The target is a xylose isomerase domain protein, a TIM barrel from Fervidobacterium.

Target sequence: MKRAERQLIGTTSWLVPGTYYENARLVAQLVDFVELLVYTWDSDTFDLFEREIGKLRTLSENYGLKYSIHLPTDSLKNVGSVLNYFDGKLPVVNYVLHPYDGEEFYDLLNGDFGGRISVENLKEKVVNFKRTVFDIGHHLLGVKVDDAFLSNVVELHVMGIENGKDHRKLNLETLEQMYSILGDRMYEIEYVCFEIFDLNDLIDSLKLWKAFKKVKLYAR

Starting nanobody, numbered sequentially along the chain: QVQLQESGGGLVQAGGSLRLSCAASGTNLEFKTAGWYRQAPGKERELVASIYPADRTDYADSVKGRFTISRDNAKNTVYLQMNSLKPEDTAVYYCAVALFNVRLTLSNVNYWGQGTQVTVSS

Co-folded model of the target and the binder:
Amino acid sequence: MKRAERQLIGTTSWLVPGTYYENARLVAQLVDFVELLVYTWDSDTFDLFEREIGKLRTLSENYGLKYSIHLPTDSLKNVGSVLNYFDGKLPVVNYVLHPYDGEEFYDLLNGDFGGRISVENLKEKVVNFKRTVFDIGHHLLGVKVDDAFLSNVVELHVMGIENGKDHRKLNLETLEQMYSILGDRMYEIEYVCFEIFDLNDLIDSLKLWKAFKKVKLYAR
Amino acid sequence: QVQLQESGGGLVQAGGSLRLSCAASGTNLEFKTAGWYRQAPGKERELVASIYPADRTDYADSVKGRFTISRDNAKNTVYLQMNSLKPEDTAVYYCAVALFNVRLTLSNVNYWGQGTQVTVSS
């Protein structure tokens, strides 16, 4: 008897206008994880998380909700601060990191958090690592990833691409392009984060994701 | 230190157009909620338009279809394109920024511009 695959499905903390907790609360029973978009770390961000961290933990306790953290894009100092802040505070399944220039970036990847960090492809830059995040929008609209990058993918960033713009409601054309790149592995990748910024579009996209799986995997 | 520099106000005939700009320094508008409030003489300050991260927008009913809010992330600037202007649009217009992806309210605005006058003559 084969076990069902355990792919965790998530969305971001920008689904609706609201704070980290306000977004997570709305979807705590709809998704497996929320990717908290922590693009900078200043005293205001720290104060907000101090007010919300207990509530975020309560969502995990009540609904099994997990978290991913999108690490800061402004400095490696802020990346370090966020890593240290969230360590042990929430059930974090992945830390998503944009590539930085310089040796300090590789020092971070070789350090204590390296086994929990995943490096995302950007429209302008691709850096490989033993754990990667594949963003279909960045790939289709920018620099293409290679097979080495794809072999290390642990998280997908999924959205529809429409009229040259990403972050749209998922559509069949984007799904077919993802399938041509990943094949059946598309449904084997551990984490799938829907980067879609509307609740109804997210719900429709989750349904389409499931329907496409049935067509590609079960009808064969 | 955050500064919001507004420009583009002035006197215009009814039916005309203006574009307001709000250039920010000391903060990155890409990841924050920005918007425009207006205040007519003797009235309370009211929200006109909001722009959120990832370009979601909201408008007051009185300006829908006539006003468009937009953002240029490379210039760290928010715009309000005002078309088909009416005398009742006459007000001081204020740029507003909240620190996070939140709805603008008077209590959660973190930074205000100094205001720019828009006067629409009949």

Every structure and binding outcome described here is a computational prediction, not a measurement.

## Trial 1: L99N

Under L99N, the interface with the target is predicted to become stronger. The binder's L99, in CDR3, rests against D44 on a target helix, and the new asparagine forms a hydrogen bond with that residue. An amide probably makes a better neighbor for a carboxylate than a greasy leucine does. The swap becomes part of the parent sequence, the best design so far.

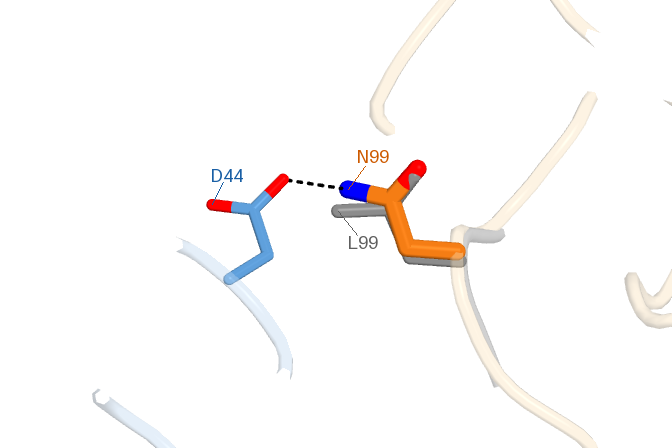
L99N beside target D44, with the old side chain in gray, the new one in orange and target residues in blue. Dashes in these pictures mark polar contacts in a single prediction; the text follows the consensus of the predictions, so the two can differ.

## Trial 2: Y52F/R56E/R103L

For the Y52F/R56E/R103L variant, the predicted strength of binding shrinks sharply. In the parent sequence, Y52 and R56 of CDR2 and R103 of CDR3 all lean on the target's loop residue P17, and R56 also hydrogen-bonds to the backbone of target F197. The variant finds no reliable placement. Losing the arginines, one to a charge reversal, may be responsible, but this trial cannot separate the swaps. All are dropped.

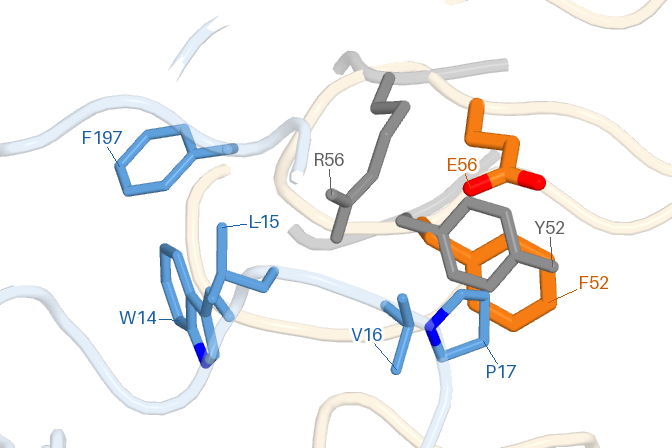
R56E and Y52F near target W14, P17 and F197.

## Trial 3: A54L

On the matter of A54L, modelled binding suffers. The binder's A54, in CDR2, touches target W14 and F197. Leucine keeps those contacts and reaches H167 as well, but the binder's N101 loses its hydrogen bond to the backbone of target V16. In this setting, the extra bulk may cost more in CDR3 than it earns locally. The parent sequence stays as it is.

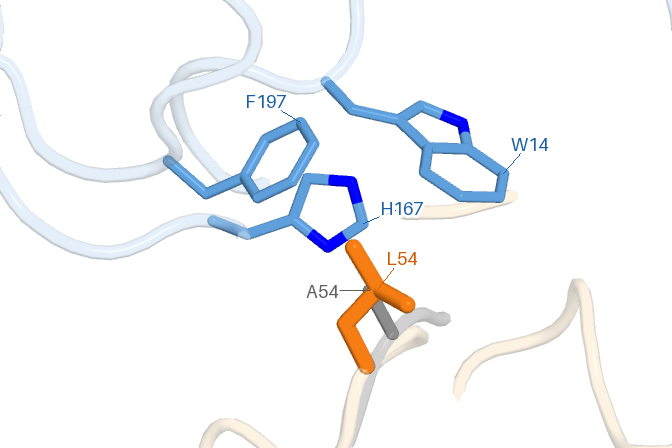
A54L among target W14, H167 and F197.

## Trial 4: F100N

F100N is likely an improvement. The CDR3 phenylalanine lies against target D44, T45 and L48, whereas asparagine hydrogen-bonds to target W14, whose ring NH is a natural partner for a polar side chain.

The neighbors adjust too. Binder K32 gains a salt bridge to target D42, and binder F31 trades target W14 for T40. Binder N99 picks up target L48 while giving up its hydrogen bond to D44. The benefit may come from both the new bond and this resettling, and the swap is kept.

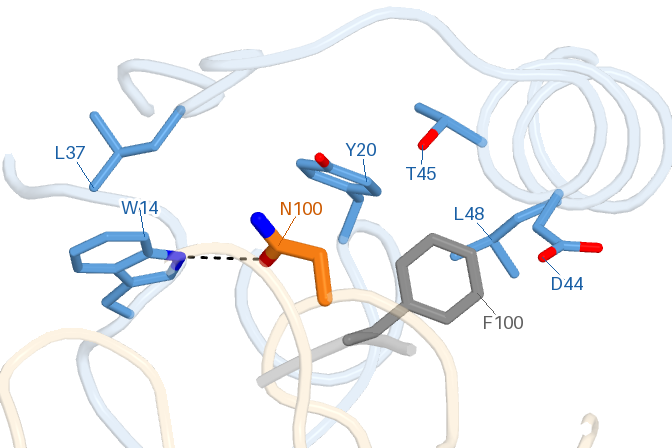
F100N with target W14, D44, T45 and L48.

## Trial 5: N99H

Consider N99H. Relative to the parent sequence, the binder's predicted affinity is lowered. Histidine touches the same target residues as asparagine, D44 and L48, and binder K32 even gains a salt bridge to D44. The contacts do not explain the decline, and N99 stays.

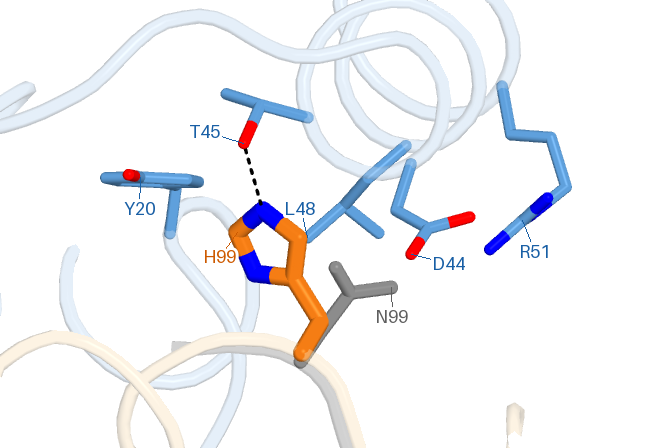
N99H near target D44 and L48.

## Trial 6: K32R/A54L/N100T

With K32R/A54L/N100T, this binder is expected to grip the target better. In CDR1, K32 pairs only with target D42, while arginine, with its broad charged tip, bridges both D42 and D44. Binder T100 preserves the hydrogen bond to target W14 and adds contact with Y20. Binder L54 touches target W14 and F197, as alanine does.

Elsewhere, binder F31 returns from target T40 to W14, and binder R56 leaves target P17 to lie against F197 and hydrogen-bond to the W14 backbone. No single swap can take the credit, and A54L, unfavorable alone in trial 3, may just be tolerated here. All three enter the parent sequence.

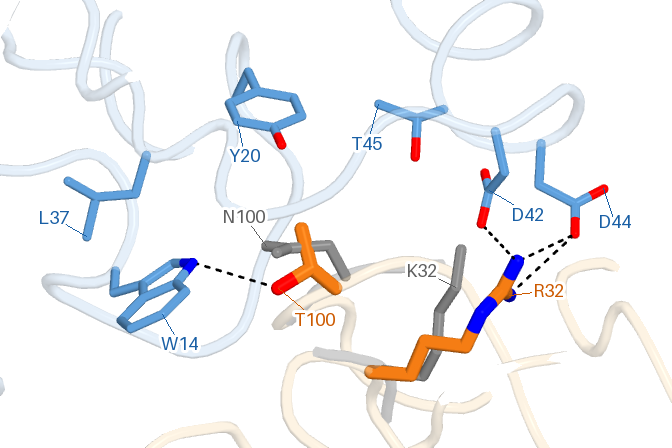
N100T and K32R with target W14, Y20, D42 and D44.

## Trial 7: F31L/L54T/T100L

Under F31L/L54T/T100L, the computed interface becomes much weaker. The binder's F31, in CDR1, touches target W14 and Y39, but leucine reaches only Y39. Binder T54 keeps the same partners as L54. Binder L100 cannot hydrogen-bond through its side chain, and it abandons target W14 and Y20 for L48.

Binder R32 also lets go of target D44, and binder R56 loses its bond to the W14 backbone while regaining P17. The loosened hold on W14 is a plausible cause, though the blame cannot be divided. None of the swaps is kept.

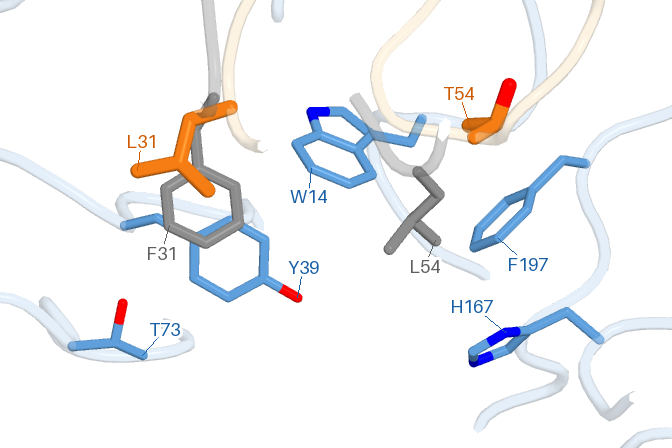
L54T and F31L near target W14, Y39 and F197.

## Trial 8: R32L

For the R32L variant, predicted binding strength falls steeply. The binder's R32 forms salt bridges with target D42 and D44, and with leucine in its place the binder has no dependable pose. A hydrocarbon side chain offers these acids neither charge nor hydrogen bonds, so the result suggests that the positive charge is an anchor. R32 stays.

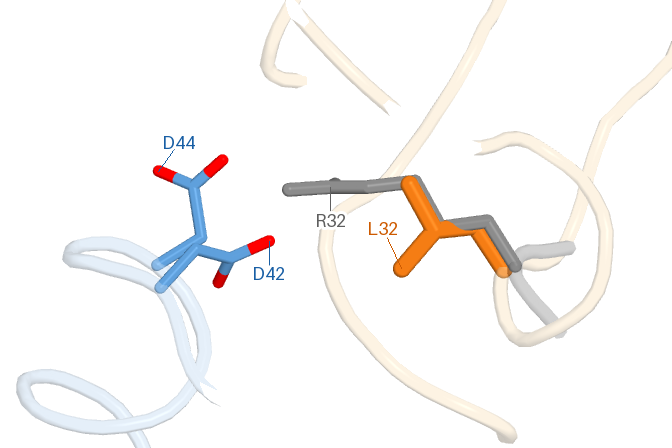
R32L by target D42 and D44, with the variant laid onto the earlier design's pose.

## Trial 9: T100S

As for T100S, modelled binding suffers. Threonine hydrogen-bonds to target W14 and nestles against Y20, while serine makes only a hydrogen bond to Y20 involving backbone atoms. The pose shifts: binder F31 moves from target W14 and Y39 to T40 and D74, and binder Y52 from target P17 to W14. Threonine's extra methyl group may help hold its hydroxyl toward W14. The parent sequence keeps T100.

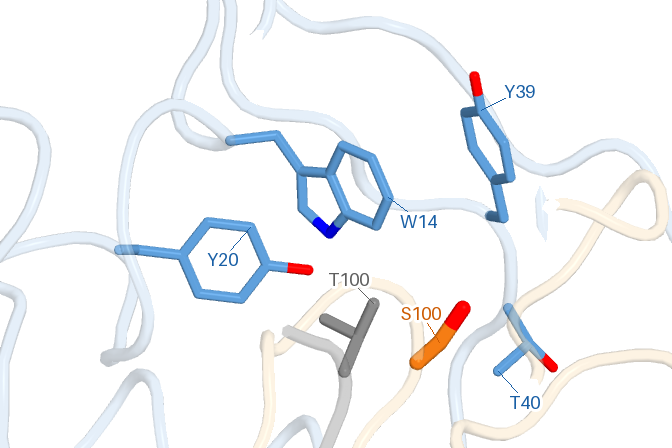
T100S with target W14, Y20, Y39 and T40.

## Trial 10: Y52F

Y52F is likely a wash. Either ring at this CDR2 position rests on target P17, a common pairing of an aromatic with proline, so the hydroxyl seems dispensable. This also hints that the arginine swaps drive the loss in trial 2, although the parent sequence has changed since then. Y52 is retained.

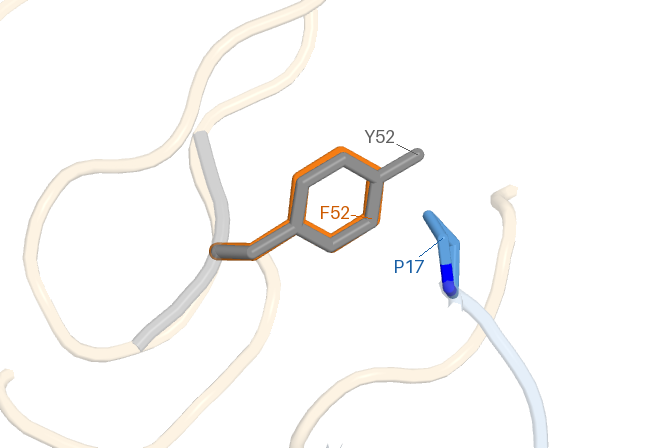
Y52F beside target P17.

## Trial 11: D58A

Consider D58A. Compared with the parent sequence, predicted affinity is neither raised nor lowered. The binder's D58, in CDR2, only grazes target P17, and alanine makes no consistent contact. The position appears too peripheral to matter much, and the swap is not adopted.

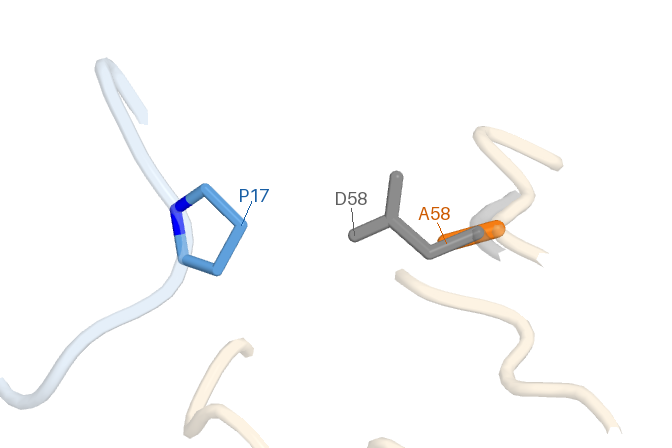
D58A near target P17.

## Trial 12: N101K

With N101K, the binder is predicted to grip the target far worse. N101, in CDR3, sits against target W14 and hydrogen-bonds to the backbone of S13, V16 and G18, while its own backbone also pairs with G18. The lysine variant has no convincing pose. A short amide can both donate and accept hydrogen bonds within this loop, an arrangement that a long, charged donor probably cannot reproduce. N101 stays.

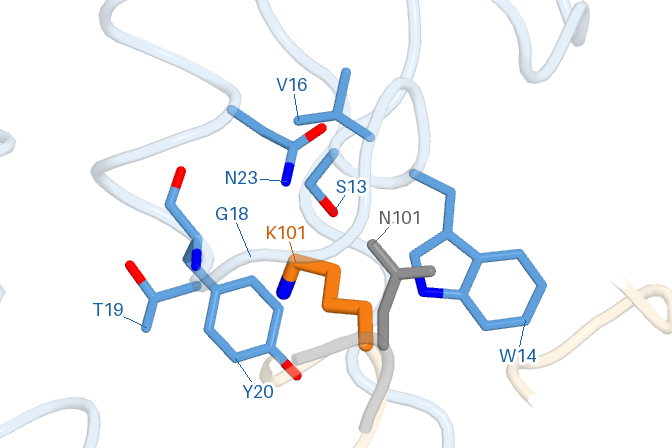
N101K with target S13, W14, V16 and G18.

## Trial 13: N110T

Under N110T, the interface is expected to become weaker. The binder's N110, in CDR3, touches target D44, and threonine adds a hydrogen bond to it. Binder N99 also gains a bond to D44, and binder R56 gains one to the backbone of target F197.

However, binder Y111 loses its hydrogen bond to D44, and both R32 and N99 lose their close packing against it. Disturbing this cluster may outweigh the new bonds, though the contacts leave the balance unclear. The swap is dropped.

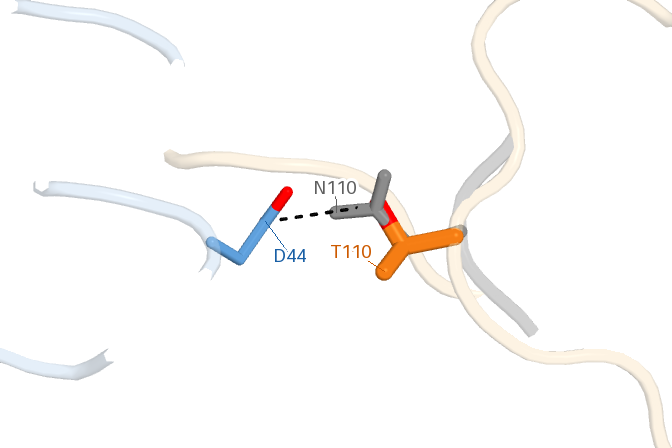
N110T beside target D44.

## Trial 14: P53G

For the P53G variant, the computed strength of binding shrinks drastically. The binder's P53, in CDR2, presses against target W14, and the glycine variant cannot be placed with confidence. Glycine removes the ring that meets the tryptophan and frees the backbone, so lost packing and a floppier loop could both contribute. P53 stays.

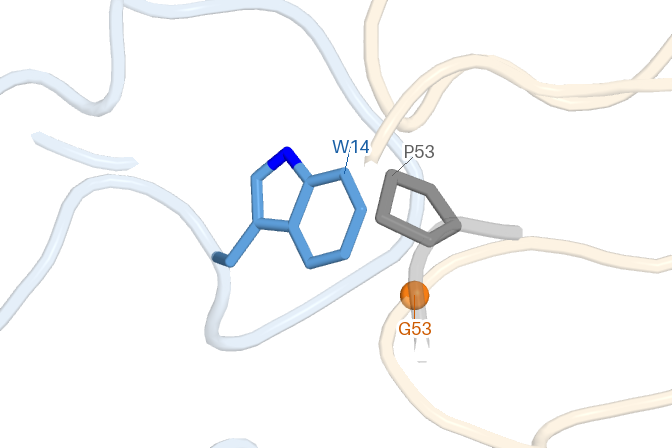
P53G beside target W14.

## Trial 15: L54G/T100G/V102T

On the matter of L54G/T100G/V102T, predicted binding suffers. Binder G54 loses leucine's hold on target W14 and F197, and binder G100 gives up W14 and Y20 to merely brush T45. In CDR3, V102 touches target T19, whereas threonine touches Y20.

The binder shifts, with its F31 reaching target T40. Its R56 loses the bond to the target's W14 backbone, and its N101 loses bonds to S13 and G18. Removing side chains around W14 may unseat the binder, but no swap is isolated. The parent sequence is unchanged.

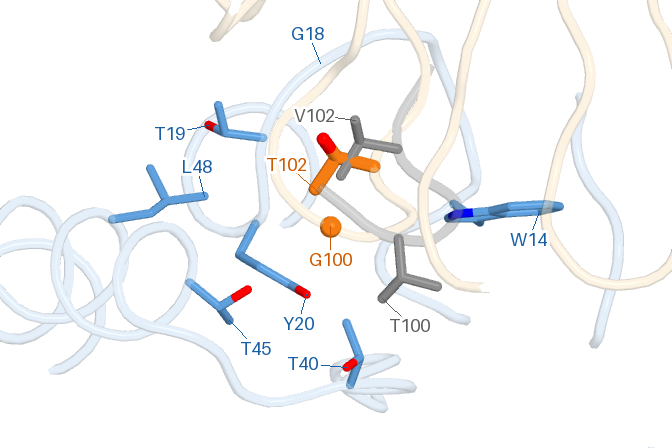
V102T and T100G near target W14, T19, Y20 and T45, with the old binder laid onto the new pose.

## Trial 16: R32Y/V102I/Y111S

R32Y/V102I/Y111S is likely a major setback. In the parent sequence, R32 bridges target D42 and D44, V102 touches target T19, and Y111 of CDR3 lies against D44 and hydrogen-bonds to it. No trustworthy pose emerges for the variant. Losing the charge at binder position 32 could be enough, as trial 8 suggests, but the other swaps may contribute. All are discarded.

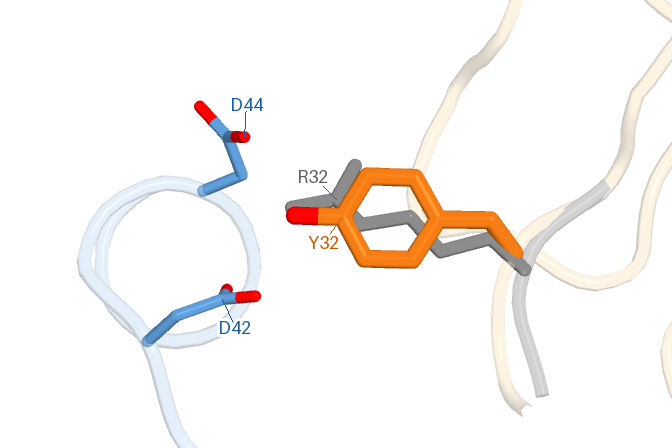
R32Y by target D42 and D44, with the variant laid onto the earlier design's pose.

## Trial 17: F31N

Consider F31N. Against the parent sequence, modelled affinity is about the same. Phenylalanine touches target W14 and Y39, while asparagine touches Y39 and T40 and hydrogen-bonds to T73 and the Y39 backbone.

The pose shifts, with binder P53 and L54 moving from target W14 to Y39, and binder Y52 from target P17 to W14. The new polar contacts appear to offset the lost aromatic packing. F31 is retained.

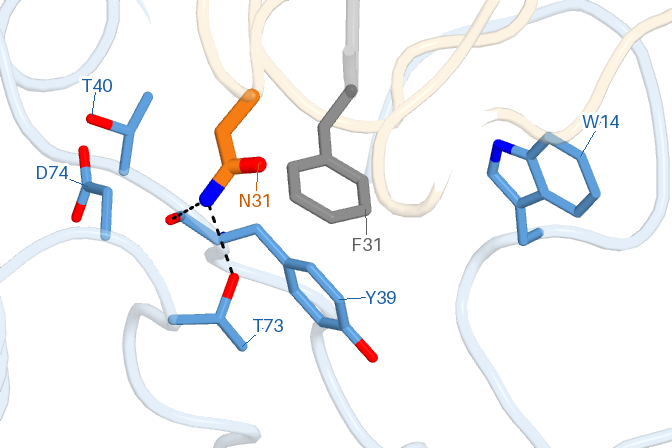
F31N among target W14, Y39, T40 and T73.

## What this target wants

The best design overall comes from trial 6 and differs from the start by K32R/A54L/L99N/F100T. It has a confidently modelled interface and is predicted to bind far better than the starting nanobody.

Final sequence: QVQLQESGGGLVQAGGSLRLSCAASGTNLEFRTAGWYRQAPGKERELVASIYPLDRTDYADSVKGRFTISRDNAKNTVYLQMNSLKPEDTAVYYCAVANTNVRLTLSNVNYWGQGTQVTVSS

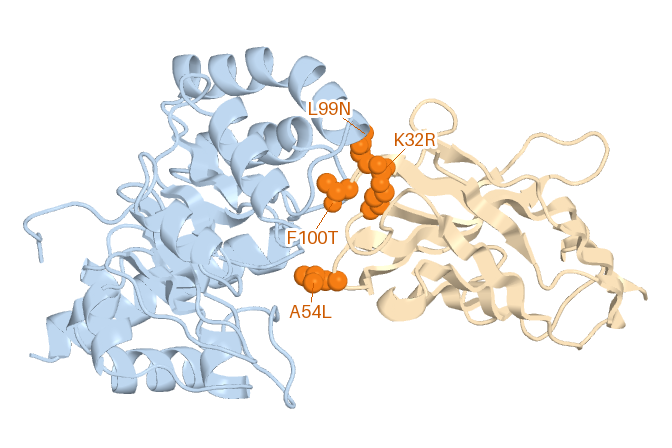
The final complex, with the target in pale blue, the binder in pale orange and side chains that differ from the start as orange spheres.

The predictions favor a binder that holds two features: the target loop around W14 and the acidic pair D42 and D44. For the loop, they favor asparagine at binder position 101 to bond with the backbone, proline at 53 against W14, and threonine or asparagine at 100 to hydrogen-bond to that tryptophan. For the acids, they favor a positive charge at binder position 32, arginine in the best design, supported by N99, N110 and Y111 around D44.

There is more freedom elsewhere on the binder. Position 52 takes tyrosine or phenylalanine, 58 tolerates alanine, and 31 accepts phenylalanine or, with a shifted pose, asparagine. Leucine at 54 has no demonstrated benefit of its own.

The predictions argue against removing the charge at 32, putting lysine at 101 or glycine at 53, and trimming T100 to serine. They also disfavor histidine at 99 and threonine at 110, and suggest caution about replacing R56 and R103 together. On this surface, an added contact is no guarantee of better predicted binding, especially when it disturbs those already holding the W14 loop or the acidic pair.